User: A loop tyrosine lies among methionines, glycines and acidic residues at this site on an FHA domain-containing protein from Eubacteriales. My starting point is a 67-residue helical minibinder.

Target: MALTRCPNGHLFDARMHGSICPVCHMVTKSAREPEPIEPVHGLLESKLLYEEIDPVCGWLACIEGARQGQSFTIHAGKNFIGRADDMDIRLYGDDMIARRNHAIIAYDSKNRQFMLIPGESEGMLYLEGTAIYIPTELLDMQVIQLGRTKLLFRPLCGTNFAWEASGGMETVEDTPMFGLYR

Starting binder: NEEKIKTYKEEIERAQKDIANTQELIEKAKADGSPEAKENLKMLQSVLVREQKALARQQAKLAEAQQ

Structure prediction before any mutation:
């Protein structure tokens, strides 16, 4: 029996399933050709068996516009907003929104603060009906407008919760997240 | 397309109002002359530049849409 653990923690018999997890279809490394410096998912065990998860820090909900009803997750660091496929928050269907970098939402996990930042694109950016031209703090229940699209902001992280504080995950030091070692 | 023209006109009016307000704040900061006012002046001048760029962009979009 060639018991193998996939990046998501599923155990399976590699003789039966090869290098592909039958549950999540993640590929385990073969130790055949290169020097087998990894007992594959052995060293990728608990620390590396989990996919790197980028925890959600807050949300946007489209309350008006072409994407009304759709929601988007916000993660730590910069979240780029635009119509292009490589944006973090993709607002397809509104041609008054710039393709790239119309706006940026940044979450600063150290200060537990969200900032709304005008992009260098050619679009106006409104917060609670007021045009903004410089980075401005973004607060719970505030409405952002780009083009004809209005987005309602809801934080998860802030005063009452943060992933780095004691309120996050019970096994953070053993779980590989954002490249954490423990 | 008439919706876009209406939107551009509204955005232009908003930018013009913001410019006027920032210019007033700049004049107040100049009259104050304190160290804090001098620091605020630098920030206000940066804001004015961004407001003027936004106005110019939206004016160009309006002109393009009216052709």
């Amino acid at each position: 029996m060639a018991l193998t653990r996939c990046p998501n923690g599923h155990l399976f018999d590699a003789r039966m399933h090869g290098s592909i997890c039958p549950v999540c279809h993640m590929v385990t490394k073969s130790a055949r050709e290169p020097e087998p410096i990894e007992p594959v998912h052995g060293l990728l065990e608990s620390k590396l068996l989990y996919e790197e998860i980028d925890p959600v820090c807050g949300w946007l909900a489209c309350i008006e516009g072409a994407r009304q009803g759709q929601s988007f997750t916000i993660h730590a660091g910069k979240n780029f907003i635009g119509r292009a496929d490589d944006m973090d928050i993709r607002l397809y269907g509104d041609d008054m929104i710039a393709r790239r970098n119309h706006a940026i939402i940044a979450y600063d996990s150290k200060n537990r603060q969200f900032m709304l930042i005008p992009g260098e694109s050619e679009g106006m950016l409104y917060l609670e009906g007021t045009a903004i031209y410089i980075p401005t703090e973004l607060l719970d229940m505030q409405v952002i407008q780009l083009g004809r699209t209005k987005l309602l902001f809801r934080p998860l992280c802030g005063t009452n919760f943060a992933w780095e504080a004691s309120g996050g995950m019970e096994t953070v030091e053993d779980t590989p997240m954002f490249g954490l070692y423990r | 397309n008439e919706e876009k023209i209406k939107t551009y006109k509204e955005e232009i009016e908003r930018a013009q109002k913001d410019i006027a307000n920032t210019q007033e704040l700049i004049e107040k900061a100049k009259a104050d002359g304190s160290p804090e006012a001098k620091e605020n002046l630098k920030m206000l001048q940066s804001v004015l530049v961004r407001e003027q760029k936004a106005l110019a962009r939206q004016q160009a979009k309006l002109a393009e849409a009216q052709q």

How does it sit?

Expert: Two helices meet the target around that tyrosine, Tyr133, and also reach its Met96 and Met124. All structures and binding changes here are computed estimates, with no experiment behind them. Residues numbered up to 67 are the binder's, and higher numbers are the target's. Each variant is compared with the parent sequence, the best design so far.

User: What happens with p.Glu11Lys and p.Lys61Arg?

Expert: Predicted binding is greatly reduced. In the parent sequence, Glu11 rests against Met124, while Lys61 grazes Glu122 and Gly123. The variant has no reliable placement. Reversing a charge is the more drastic replacement, but the two effects cannot be separated.

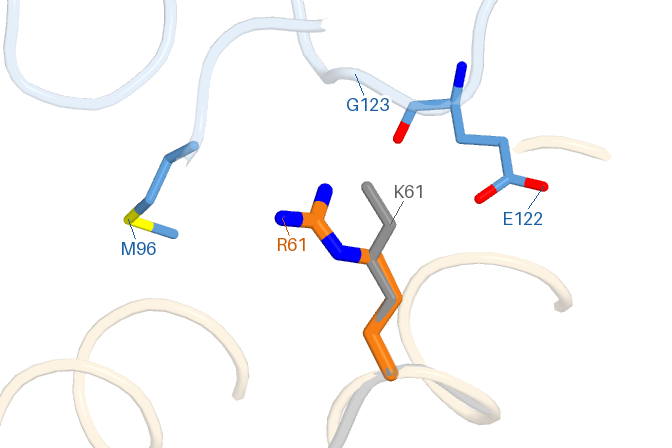
p.Lys61Arg overlaid on the parent pose near Met96, Glu122 and Gly123, with the old side chain gray, the new one orange and target residues blue. These views use one predicted model apiece and draw its polar contacts as dashes; some don't hold up in repeat predictions, and the text doesn't count them.

User: And p.Lys4Gln with p.Arg14Asp?

Expert: Predicted binding falls sharply, leaving no dependable pose. Lys4 forms a salt bridge with Asp95 and lies against Met96; Arg14 contacts Tyr126 and hydrogen-bonds to the Gly129 backbone. Neutral glutamine cannot form that bridge, and aspartate lacks arginine's reach.

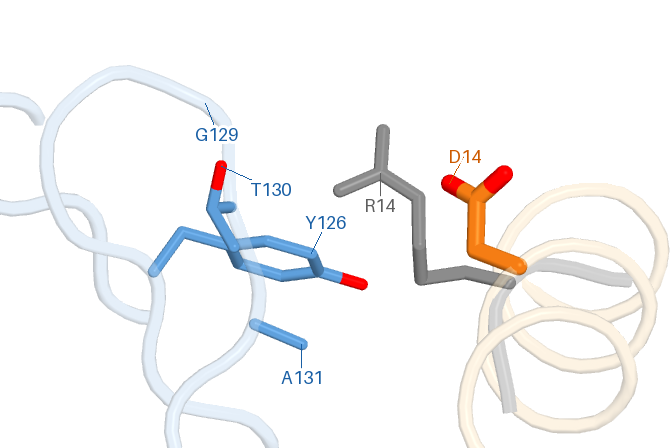
p.Arg14Asp overlaid on the parent pose beside Tyr126, Gly129 and Ala131.

User: What about p.Arg14Gln with p.Arg57Ala?

Expert: This pair greatly reduces predicted binding. It removes one arginine from Tyr126 and Gly129, and another, on the second helix, from Glu122. With the variant's position uncertain, the contacts do not reveal the cause.

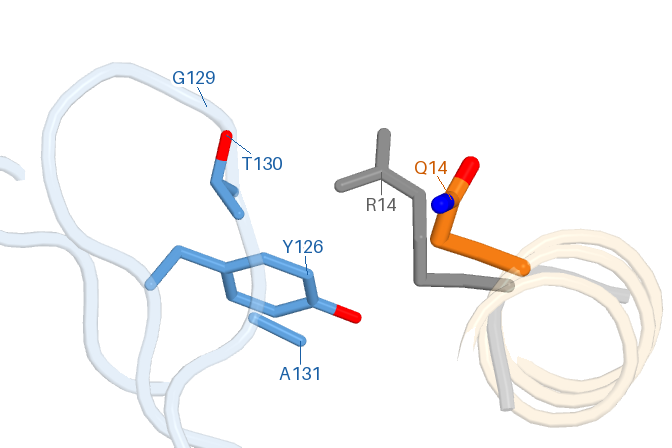
p.Arg14Gln overlaid on the parent pose beside Tyr126, Gly129 and Ala131.

User: How do p.Lys4Tyr and p.Met43Ile fare?

Expert: Predicted binding is much reduced, and no clear pose emerges. Met43 has no consistent target contact in the parent sequence, so suspicion falls on position 4, where tyrosine offers Asp95 no positive charge.

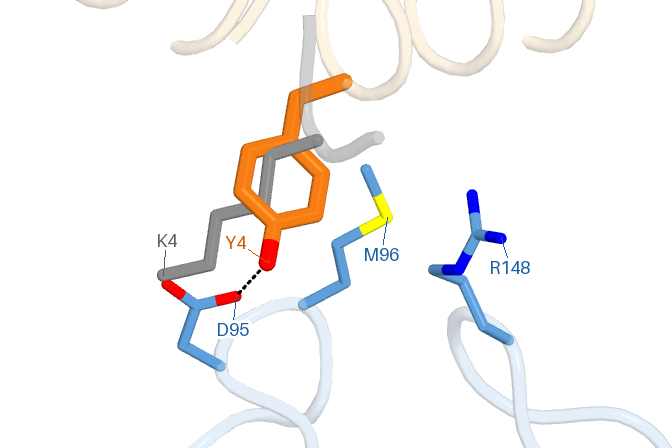
p.Lys4Tyr near Asp95, Met96 and Arg148.

User: Take p.Asp18Asn with p.Val47Ala.

Expert: The loss in predicted binding is large, with no trustworthy placement. Asp18 nestles against Tyr133 and hydrogen-bonds to it, while Val47 meets Ile134. Asparagine may be a weaker hydrogen-bond acceptor, and alanine offers less hydrophobic surface.

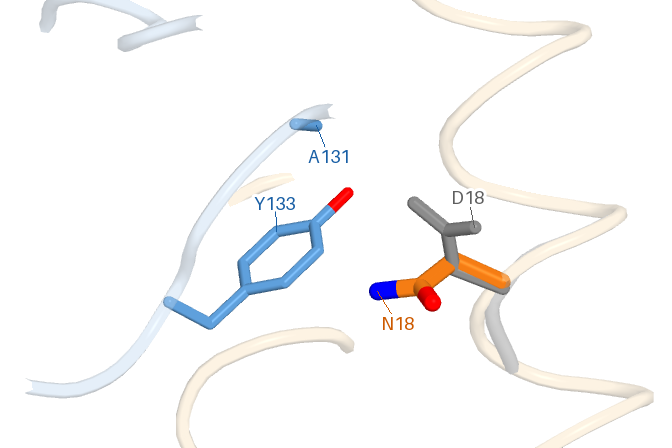
p.Asp18Asn overlaid on the parent pose beside Ala131 and Tyr133.

User: What comes of p.Lys4His and p.Glu51Tyr?

Expert: Predicted binding is heavily reduced, and the pose is unresolved. Mostly neutral histidine is a poor salt-bridge partner for Asp95. Glu51 already lies against Tyr133, so a ring there might crowd it.

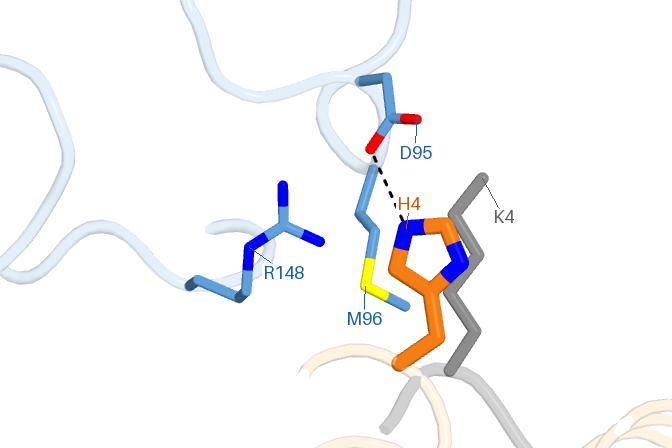
p.Lys4His near Asp95, Met96 and Arg148.

User: And p.Arg14Gln with p.Glu51Gln?

Expert: Predicted binding is greatly improved, making this the new parent sequence. Gln14 gives up the Tyr126 and Gly129 contacts and only brushes Ala131 and Tyr133. Gln51 stays against Tyr133, and Arg50 gains contact with Ile134. Since Gln14 also appears in a much poorer variant, the gain may owe more to neutralizing position 51, where burying a charge could be costly. Neither replacement is tested alone, however.

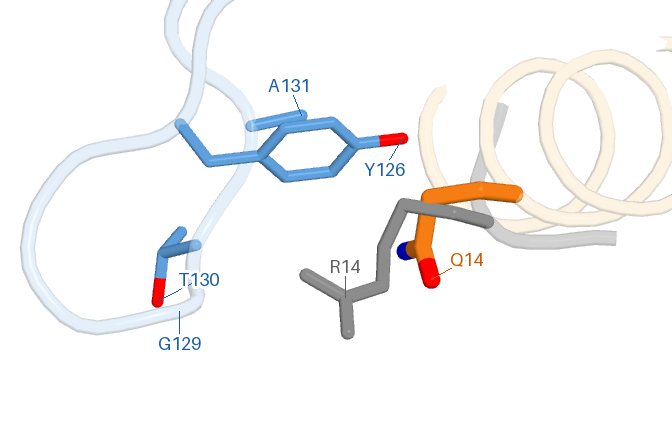
p.Arg14Gln beside Tyr126, Gly129 and Ala131.

User: From there, what do p.Asp18Ala and p.Arg57Tyr do?

Expert: They reduce predicted binding substantially. Ala18 loses the hydrogen bond to Tyr133 and scarcely reaches it. Tyr57 settles against Glu122 and Gly123, which Arg57 only skims in the parent sequence. Val47 and Arg50 both leave Ile134, the former meeting Tyr133 and the latter bonding to the Gly119 backbone. The new contacts may not make up for losing Asp18.

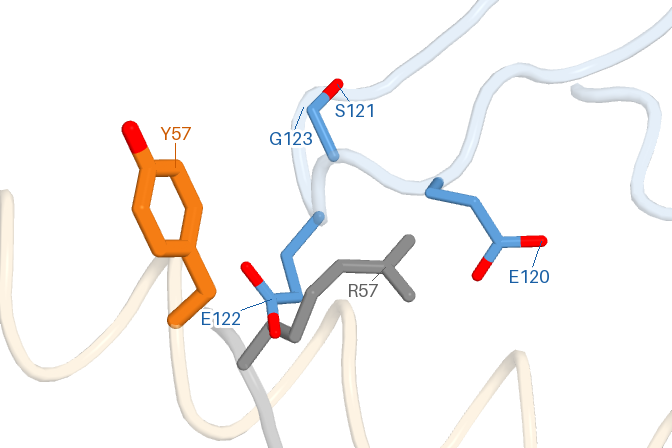
p.Arg57Tyr beside the target loop from Glu120 to Gly123.

User: How about p.Gln51Lys with p.Lys61His?

Expert: Predicted binding drops steeply, with no settled pose. Lysine puts a charge back beside Tyr133, and histidine probably forfeits the salt bridge that Lys61 makes with Glu122 in this parent sequence.

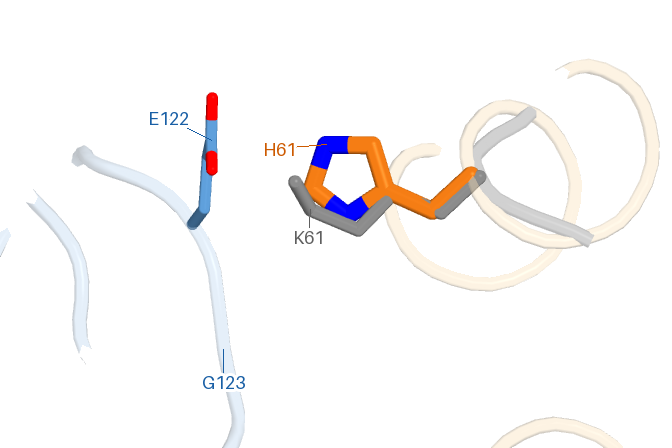
p.Lys61His overlaid on the parent pose near Glu122 and Gly123.

User: And p.Gln51Tyr with p.Gln58Lys?

Expert: Here predicted binding is greatly reduced. Gln51 and Gln58 rest on Tyr133 and Met124 respectively, but the variant cannot be placed reliably. Bulk beside the tyrosine or charge beside the methionine could be responsible.

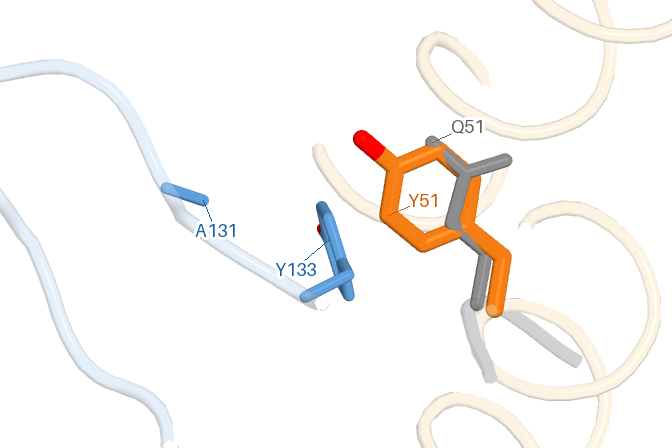
p.Gln51Tyr overlaid on the parent pose beside Ala131 and Tyr133.

User: What follows from p.Ala15Val and p.Arg57Ala?

Expert: Predicted binding is improved, and this variant becomes the parent sequence. Val15, on the first helix, presses against Tyr133 where alanine hardly reaches, plausibly filling a gap. Ala57 keeps only a faint contact with Glu122, which Lys53 now meets. Arg50 trades Ile134 for a hydrogen bond to the Gly119 backbone. Gln14 and Ala57 now coexist, so their earlier poor showing seems to depend on the surrounding sequence.

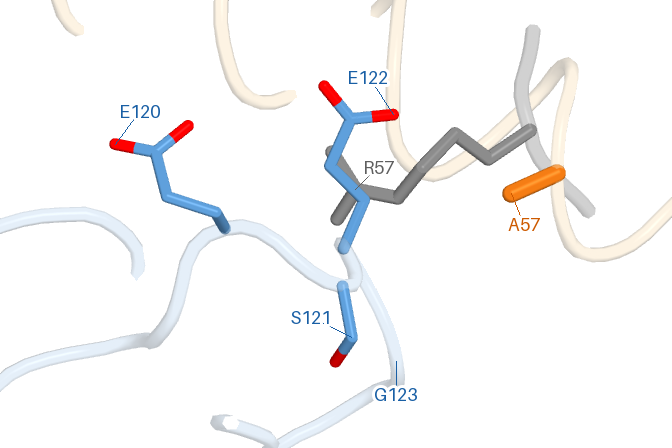
p.Arg57Ala beside the target loop from Glu120 to Gly123.

User: What about p.Glu3Ile and p.Asp18Tyr?

Expert: A large reduction in predicted binding follows, without a credible pose. Isoleucine cannot keep Glu3's salt bridge to Arg148, and tyrosine may be too big to reproduce Asp18's hydrogen bond to Tyr133.

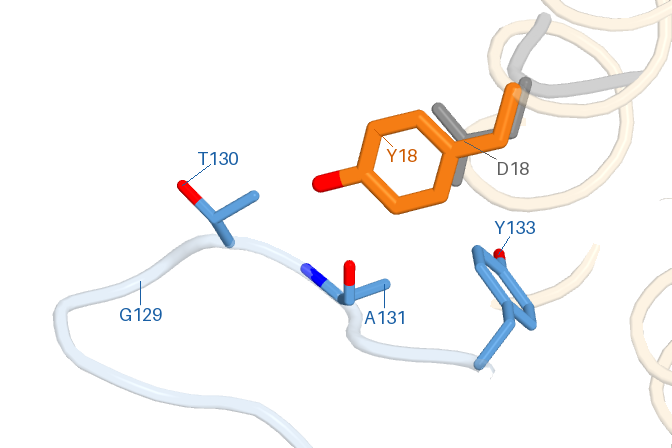
p.Asp18Tyr overlaid on the parent pose near Gly129, Ala131 and Tyr133.

User: And p.Glu11Lys with p.Gln51Arg?

Expert: Predicted binding is strongly reduced, and the placement is uncertain. Positive charges replace residues lying on Met124 and Tyr133. Either may suit these largely nonpolar neighbors poorly, consistent with the earlier lysine variants at both positions.

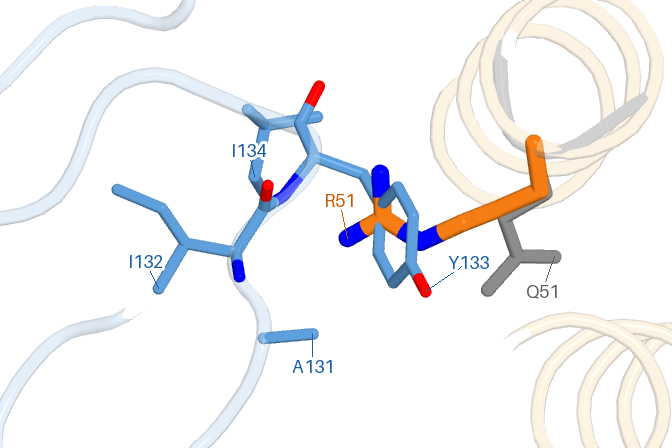
p.Gln51Arg overlaid on the parent pose near Ala131, Tyr133 and Ile134.

User: How do p.Thr7Phe and p.Ala54Ile compare?

Expert: They improve predicted binding, and both pass into the parent sequence. Phe7 loses threonine's hydrogen bond to Arg148 but spreads across Met96, Gly147 and Arg148. Ile54 fits against Met124 and Tyr133, which alanine only grazes. Gln14 gains Met124, Ala57 gains closer contact with Glu122, and Val47 shifts from Ile134 to Tyr133, while Lys53 leaves Glu122 and Gln58 leaves Met124. Fuller hydrophobic packing is a likely explanation, though each replacement's share is unknown.

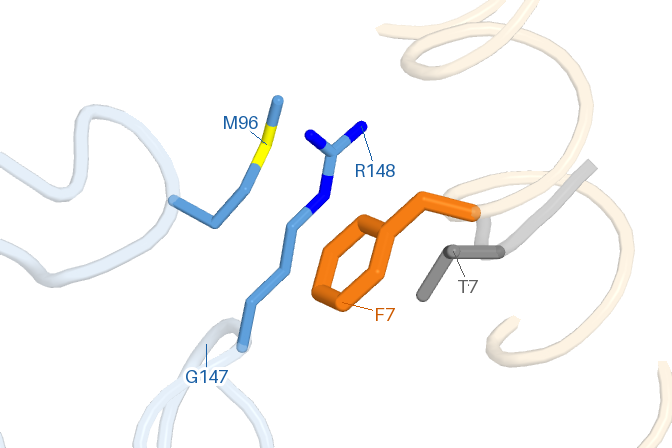
p.Thr7Phe beside Met96, Gly147 and Arg148.

User: What of p.Ala37Gly with p.Gln58Ser?

Expert: Predicted binding is essentially unchanged, so the parent sequence stays. Position 37 has no lasting target contact either way. Serine drops Gln58's hydrogen bond to the Glu122 backbone, suggesting that this bond contributes little.

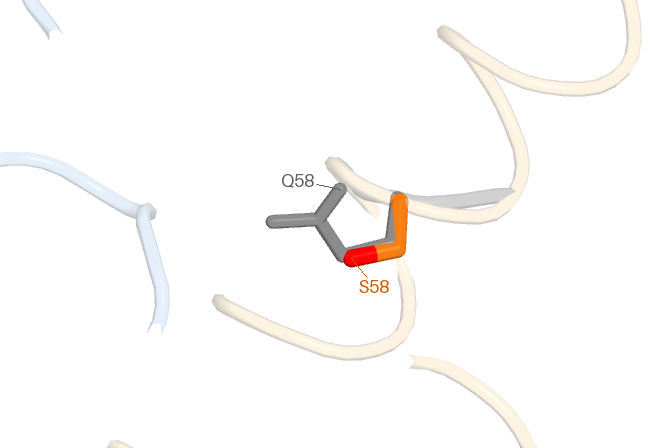
p.Gln58Ser, with the parent binder overlaid on the new pose and no target residue near enough to draw.

User: Which design is best overall, and what does this target want?

Expert: The best carries p.Thr7Phe, p.Arg14Gln, p.Ala15Val, p.Glu51Gln, p.Ala54Ile and p.Arg57Ala. Its predicted binding is greatly improved over the start, with a confidently modeled interface.

Its sequence: NEEKIKFYKEEIEQVQKDIANTQELIEKAKADGSPEAKENLKMLQSVLVRQQKILAAQQAKLAEAQQ

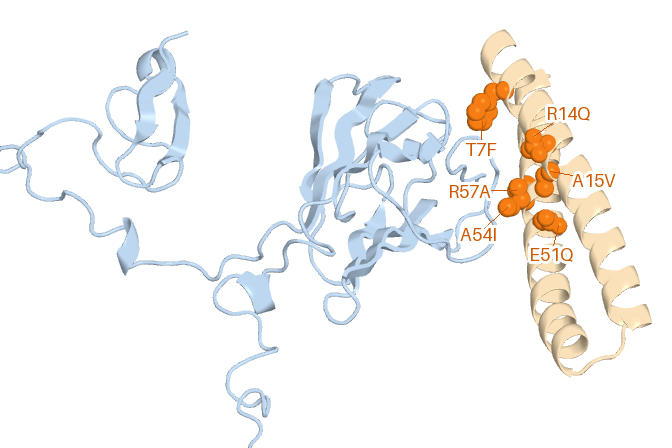
The final complex, with the target pale blue, the binder pale orange and side chains that differ from the start as orange spheres.

The predictions favor surrounding Tyr133 with hydrogen-bonding Asp18, neutral Gln51, hydrophobic Val47 and Ile54, and Arg50, which also bonds to the Gly119 backbone. Met124 is covered by Glu11, Gln14, Val15 and Ile54, with valine and isoleucine apparently preferable to alanine. At Met96, the predictions favor aromatic Phe7 alongside Lys4 and Tyr8. Position 57 can be small, and 58 tolerates serine.

They disfavor replacing Lys4 or Asp18, putting lysine at 11, and placing a charge or an aromatic ring at 51. Because the replacements all come in pairs, each of these single-position preferences remains an inference.